# A nanobody against a molybdopterin synthase sulfur carrier subunit

The binder covered a surface of strands, loops and a short helical stretch on the molybdopterin synthase sulfur carrier subunit of a Chloroflexota bacterium. Hydrophobic side chains lay there among arginines, histidines and exposed backbone. All structures and binding outcomes described here were computed, not measured.

Target: MRIKVRGFLTVREVLGGPKELTLEMNEATIAGLLRELSIQFGESFEKMFFDPESGVVNGQVAILVNGRHHSHLPDGLNTVLKDGDDVALFPPIAGG

Starting nanobody: EVQLVESGGGLVQAGGSLRLSCVASGITVRLGILAWYRQPPGNERDWVATIALEFGWYADSVKGRFTVSRDNAKNTLYLQMNSLEPEDTATYYCWDMNNNIWGQGTLVTVSS

Co-folded model of the target and the binder:
Amino acid sequence: MRIKVRGFLTVREVLGGPKELTLEMNEATIAGLLRELSIQFGESFEKMFFDPESGVVNGQVAILVNGRHHSHLPDGLNTVLKDGDDVALFPPIAGG
Amino acid sequence: EVQLVESGGGLVQAGGSLRLSCVASGITVRLGILAWYRQPPGNERDWVATIALEFGWYADSVKGRFTVSRDNAKNTLYLQMNSLEPEDTATYYCWDMNNNIWGQGTLVTVSS
């Protein structure tokens, strides 16, 4: 399946600069997508999206699937992605 | 403190239009990830639209009829609702993702 990934603000730079990229995956949850992006884009992505001590997804980032925040999806980060899904990624928000 | 205050709700006939406002304080809407949700009477809160930077996303039920926008100078989020249907009757809430803060809501009633 093909997933559209958009990095916003500093995430766009971590993903190499384009506003949108397409990821080919067999089956993936939101969490699985984030792990794949860590593999492809390295430590800069991993440090932004994962807590270094616990290894869990950073609570300060925002992940939208087709405009809906993952915490408002019934399965949260375990949500299974579908072909053509739009995943928007936002960096940790420093106040203001 | 972060605060969101919705306004602009009211009674409107089917086919009519309304524009809802959500005035923010304690956050800057320009950089915010902000959304509109609605809660029909006796039902759960449903997602309507999201705005982030220059991008907007919409629920299928409102796509083509509703437009989310913001005025950075007024620190205000808008929802323009056109071609309203009785099924759009709900209390509409704005939501700030970064702080997980909701407004108090504004009631929209669409009569047939």

Residues are numbered sequentially along each chain, without an antibody numbering scheme. Each round made one or two changes to the running best, which was initially the starting nanobody.

## Round 1: A52M and F55V

A52M with F55V appeared to leave predicted affinity much lower. In the binder's CDR2, A52 had rested against target F90, and methionine also reached L9. Valine at 55 kept target F8 but lost phenylalanine's contact with R6, while binder L53 came away from F8. Crowding at 52 or reduced coverage at 55 could have been responsible. Neither change was kept.

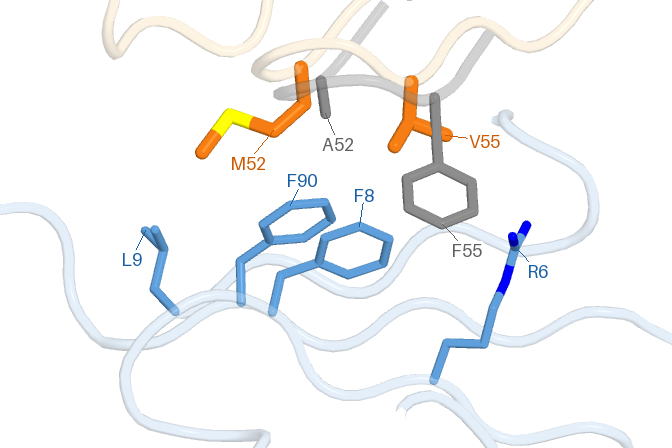
A52M and F55V near target R6, F8, L9 and F90, with old side chains in gray, new ones in orange and target residues in blue. Only one of the repeated predictions is pictured each time, with dashes for its possible hydrogen bonds; some don't hold up in repeat predictions, and the text doesn't count them.

## Round 2: L53F and W57S

After L53F and W57S, both in CDR2, the binder was expected to bind more loosely. Phenylalanine at 53 kept target L9 but exchanged F8 for F90. W57 had spread across target F8, L64, N66, G67 and A88 and hydrogen-bonded to D86, whereas serine only grazed N66 and G67. Binder I33 and F55 gained contacts, apparently without compensating, and the pair was discarded.

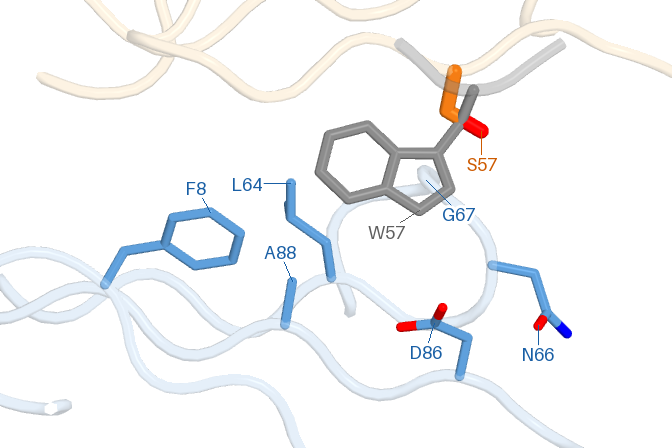
W57S beside target F8, L64, N66, G67, D86 and A88.

## Round 3: R30S and F55E

The predicted effect of R30S with F55E was stronger binding. Position 30, in CDR1, had no lasting target contact with either side chain. At 55, glutamate still lay against target F8 and turned simple packing on R6 into a salt bridge. Charge pairing was the plausible source of the gain, although R30S may have contributed. This variant became the running best.

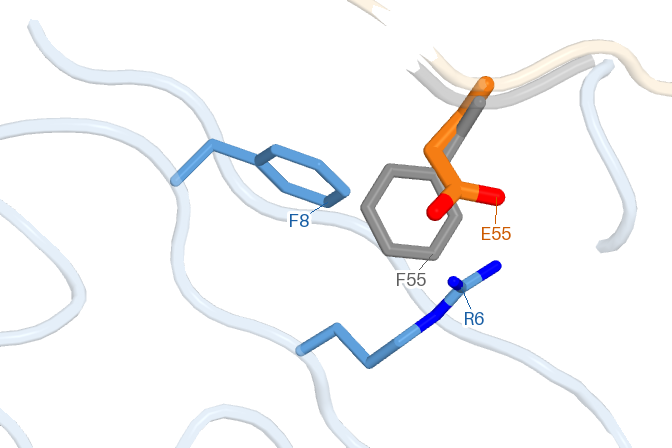
F55E beside target R6 and F8.

## Round 4: M97T

For M97T, the prediction was essentially unchanged binding. In CDR3, methionine had touched target A62 and H69, and the shorter threonine touched only H69. The reach to A62 therefore seemed dispensable. The running best retained methionine.

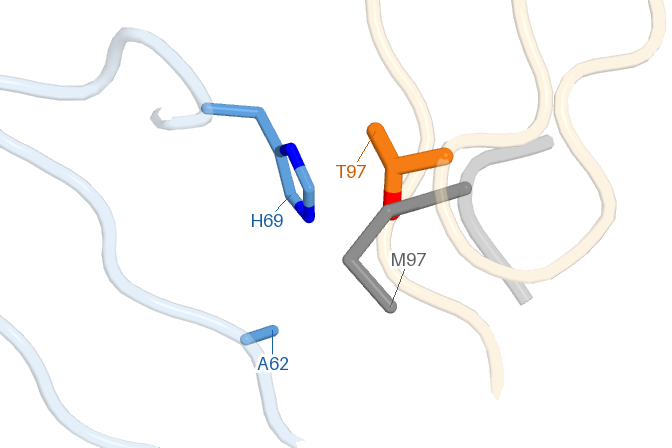
M97T beside target A62 and H69.

## Round 5: G32S and N98R

Modelled binding by the G32S and N98R variant surpassed that of the running best. Position 32 in CDR1 made no persistent target contact before or after. In CDR3, arginine preserved asparagine's packing on target I93 and added hydrogen bonds to the backbone of Q60 and P91. Its long side chain ends in hydrogen-bond donors suited to exposed carbonyls, which may explain the gain, though G32S was not tested separately. Both changes were carried forward.

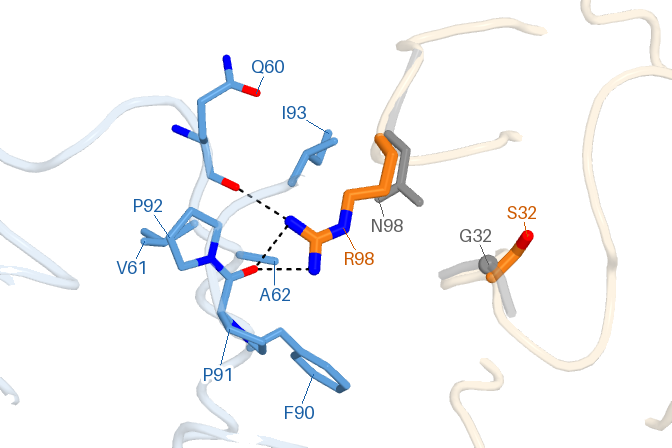
N98R and G32S, with target Q60, F90, P91 and I93 among the residues shown.

## Round 6: T50N and L53F

T50N with L53F seemed to lower predicted affinity sharply. Asparagine at CDR2 position 50 kept threonine's hydrogen bond to the backbone of target G67 but lost the packing against it. F53 again traded target F8 for F90. Elsewhere, binder W57 lost A88 and binder M97 shifted from A62 to L64, suggesting a disturbed fit. The pair was dropped.

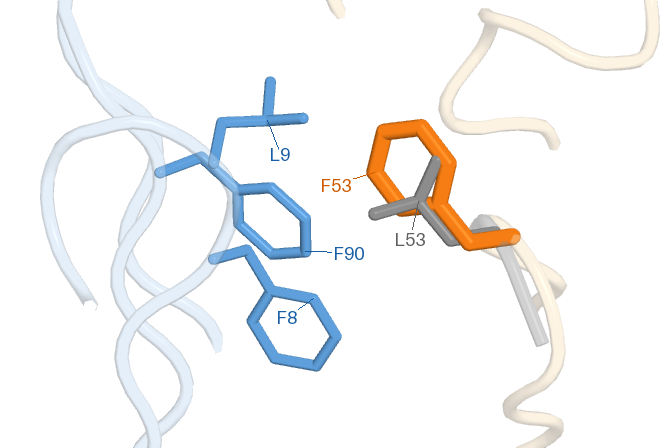
L53F beside target F8, L9 and F90.

## Round 7: W57Y and R98Q

After W57Y and R98Q, modelled binding was far looser. Tyrosine hydrogen-bonded to target R6 and touched G67, but gave up the rest of tryptophan's footprint, including the bond to D86. Glutamine lost arginine's backbone bonds and its packing on I93, merely brushing target A94 and G95. Either loss could have been costly, and neither change was retained.

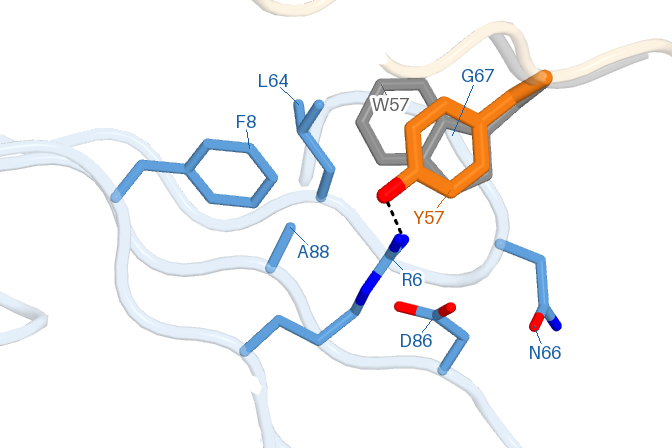
W57Y among target R6, F8, L64, G67 and D86.

## Round 8: I33W and E55I

The computed effect of I33W with E55I was much weaker binding. In CDR1, tryptophan added target L9 to isoleucine's contact with F90. Isoleucine at 55 touched target R6 but could not form a salt bridge, and it lost F8. Binder L53 also left L9, and R98 lost its backbone bonds, perhaps because the bulky ring displaced the loops. The running best stood.

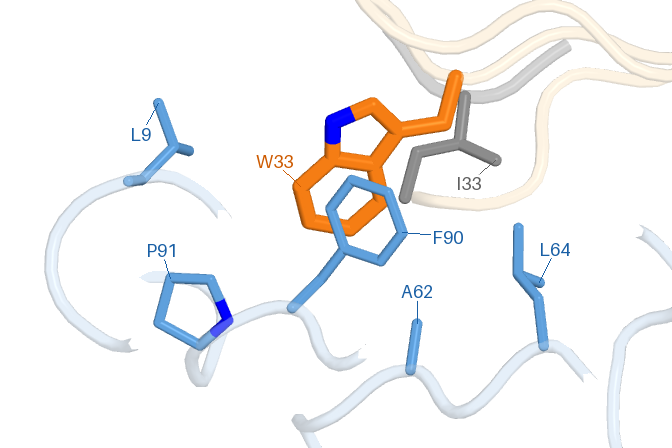
I33W near target L9, L64 and F90.

## Round 9: W95F and R98F

For W95F with R98F, the prediction was greatly reduced binding. W95 in CDR3 had lain against target H69 and H72, but the smaller ring reached only H72. Phenylalanine at 98 packed on target A62 and I93 yet had no donors for the backbone bonds. Binder W57 also lost F8, and M97 lost A62. Added hydrophobic contact at 98 apparently could not offset these losses, and both changes were rejected.

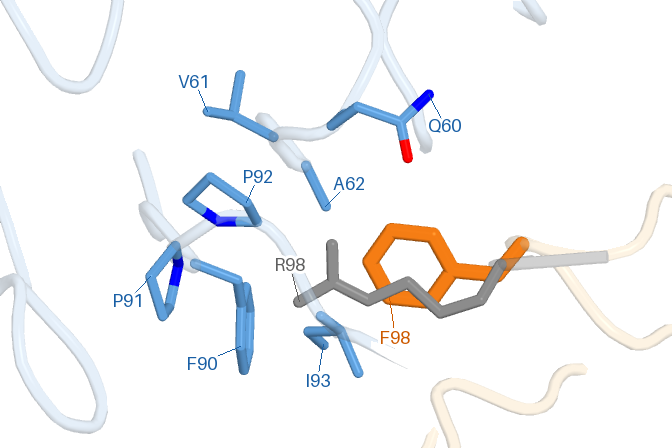
R98F near target Q60, A62, P91 and I93.

## Round 10: A52I

Predicted binding by the A52I variant trailed that of the running best by a wide margin. Isoleucine touched target F8 and L64 in place of alanine's F90. Its binder neighbours paid a price: L53 lost L9, and E55 and W57 both lost F8. The branched side chain seemed to wedge into a space sized for a methyl group, so alanine stayed.

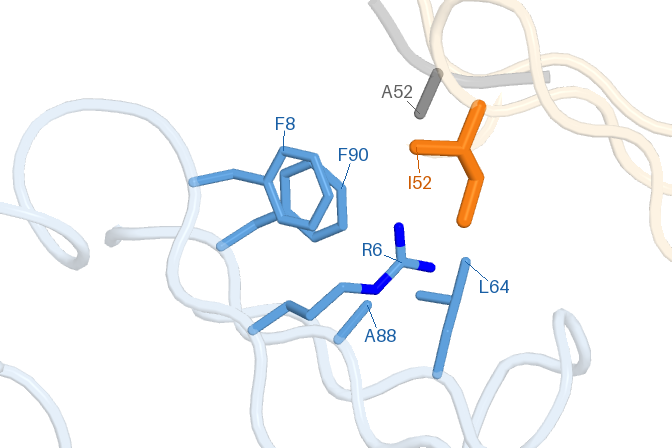
A52I among target F8, L64 and F90.

## Round 11: W57N

W57N appeared to leave predicted affinity far lower. The model could not place this variant reliably, so its contacts were unknown. Asparagine can donate a hydrogen bond but lacks the broad indole surface that had stretched from target F8 to G67. With serine and tyrosine also appearing in poorer variants, this isolated change suggested a need for the full ring system. Tryptophan was retained.

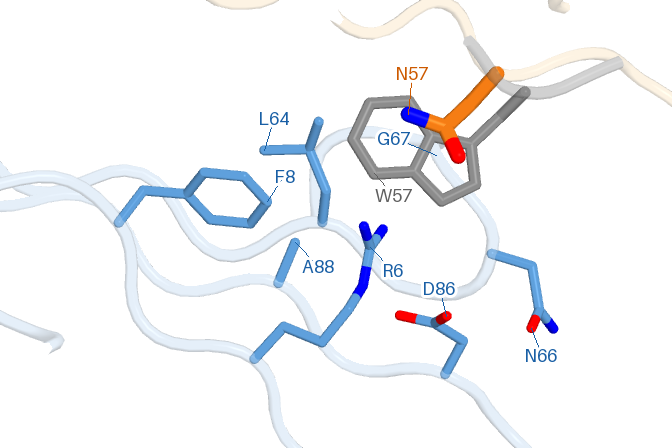
W57N near target F8, L64, G67 and D86.

## Round 12: A52K

After A52K, the binder was predicted to bind much more loosely, and no dependable bound arrangement emerged. A long, charged side chain had replaced a methyl group facing target F90. As with methionine and isoleucine, size was a plausible problem, here possibly compounded by burying a charge. The change was discarded.

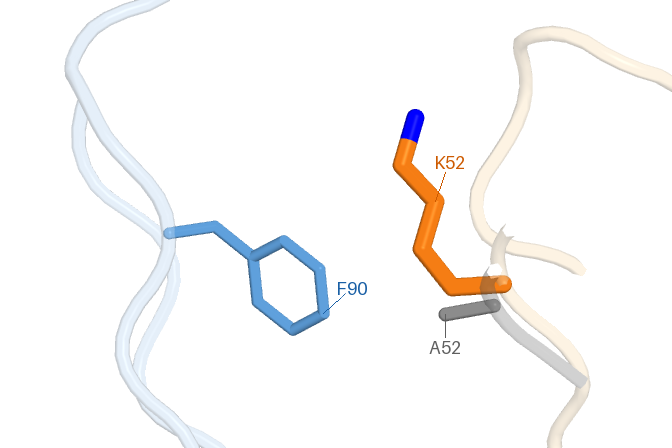
A52K beside target F90.

## Round 13: L53F and R98N

The expected effect of L53F with R98N was weaker binding. F53 once more touched target L9 and F90 instead of F8 and L9. Returning to asparagine at 98 preserved packing on target I93 but removed the bonds to Q60 and P91. This agreed with a useful role for arginine, although L53F might have shared the blame. Neither change was kept.

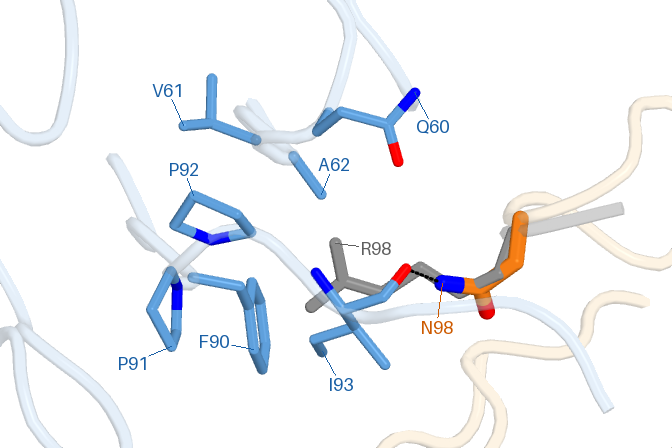
R98N near target Q60, P91 and I93.

## Round 14: M97S

For M97S, the prediction was enhanced binding. Serine gave up methionine's packing on target A62 and H69 and only skimmed H69. The contacts did not explain the gain, particularly since threonine, also small and polar, had been neutral on an earlier design. This variant became the running best.

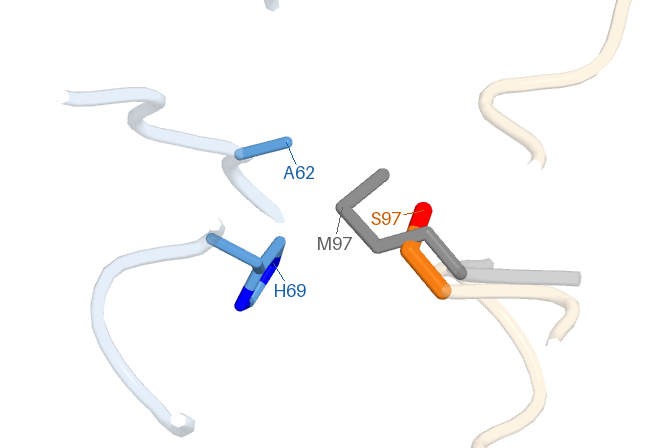
M97S beside target A62 and H69.

## Round 15: I33F and T50I

Computed binding by the I33F and T50I variant fell far behind that of the running best. I33 had packed on target L64 and F90, and T50 had hydrogen-bonded to the backbone of G67. The variant could not be positioned with confidence. Extra bulk at 33 or loss of the hydroxyl at 50 might have been responsible, and both changes were dropped.

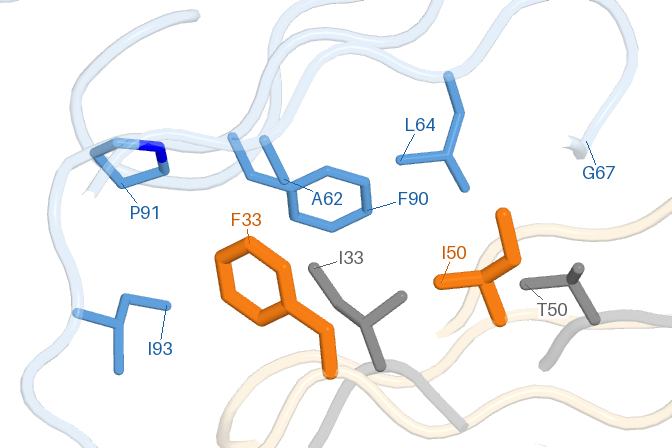
I33F and T50I near target L64, G67 and F90.

## Round 16: W95H

W95H seemed to leave modelled affinity much lower. Like phenylalanine, histidine kept target H72 but lost H69. Binder framework residues Y37 and W102 also lost H72, including Y37's hydrogen bond. New contacts from binder L53 to F90 and N100 to H72 did not appear to compensate. The large indole probably organized this part of the interface, and it was retained.

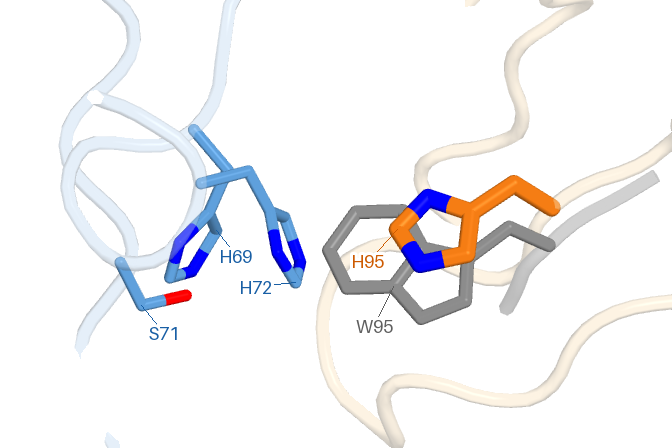
W95H beside target H69, S71 and H72.

## Round 17: T50F

After T50F, the binder was expected to bind far more loosely, and the model found no trustworthy placement. Phenylalanine cannot make threonine's side-chain hydrogen bond to target G67 and probably crowded that loop. Since the asparagine variant had kept the bond and still fared poorly, shape may also have mattered. Threonine stayed.

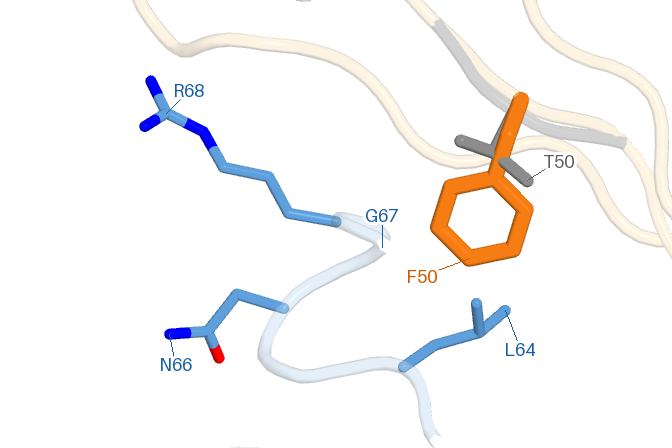
T50F laid onto the earlier design's pose, near target L64, N66, G67 and R68.

## What the target wanted from a binder

The best design overall came from round 14 and carried R30S, G32S, F55E, M97S and N98R. Its interface was modelled with confidence, and its predicted binding was far stronger than that of the starting nanobody.

Final nanobody: EVQLVESGGGLVQAGGSLRLSCVASGITVSLSILAWYRQPPGNERDWVATIALEEGWYADSVKGRFTVSRDNAKNTLYLQMNSLEPEDTATYYCWDSRNNIWGQGTLVTVSS

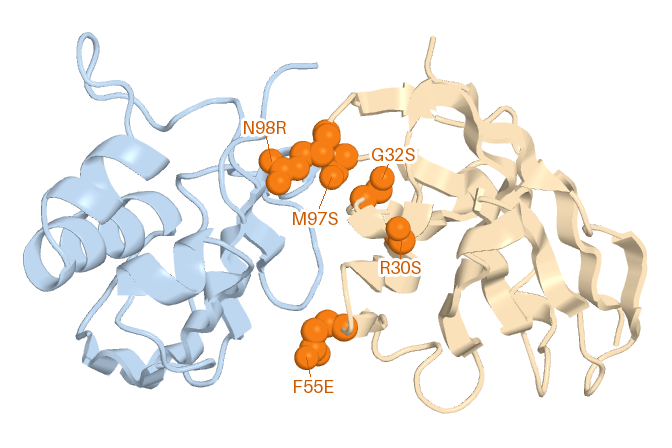
The final complex, with the target in pale blue, the binder in pale orange and side chains differing from the start as orange spheres.

The predictions favored a close fit over the target's hydrophobic patch of F8, L9, L64 and F90. Binder W57 supplied a broad ring and a hydrogen bond to target D86, while position 52 preferred tiny alanine. Aliphatic I33 and L53 completed the cover, although their aromatic replacements were tested only alongside other changes.

Around that patch, the predictions favored specific partners: glutamate at binder 55 for target R6, arginine at 98 for the backbone of Q60 and P91, and compact threonine at 50 for the backbone of G67. Target H69 and H72 were best served by binder W95, with Y37 and W102 also meeting H72. Binder W47, never varied, covered G67 and R68. Serine was preferred at 97 for reasons the contacts left unclear.

The changes to avoid, on these predictions, were enlarging 52, placing a bulky ring at 50, shrinking the tryptophans at 57 or 95, and probably giving up the polar interactions at 55 and 98.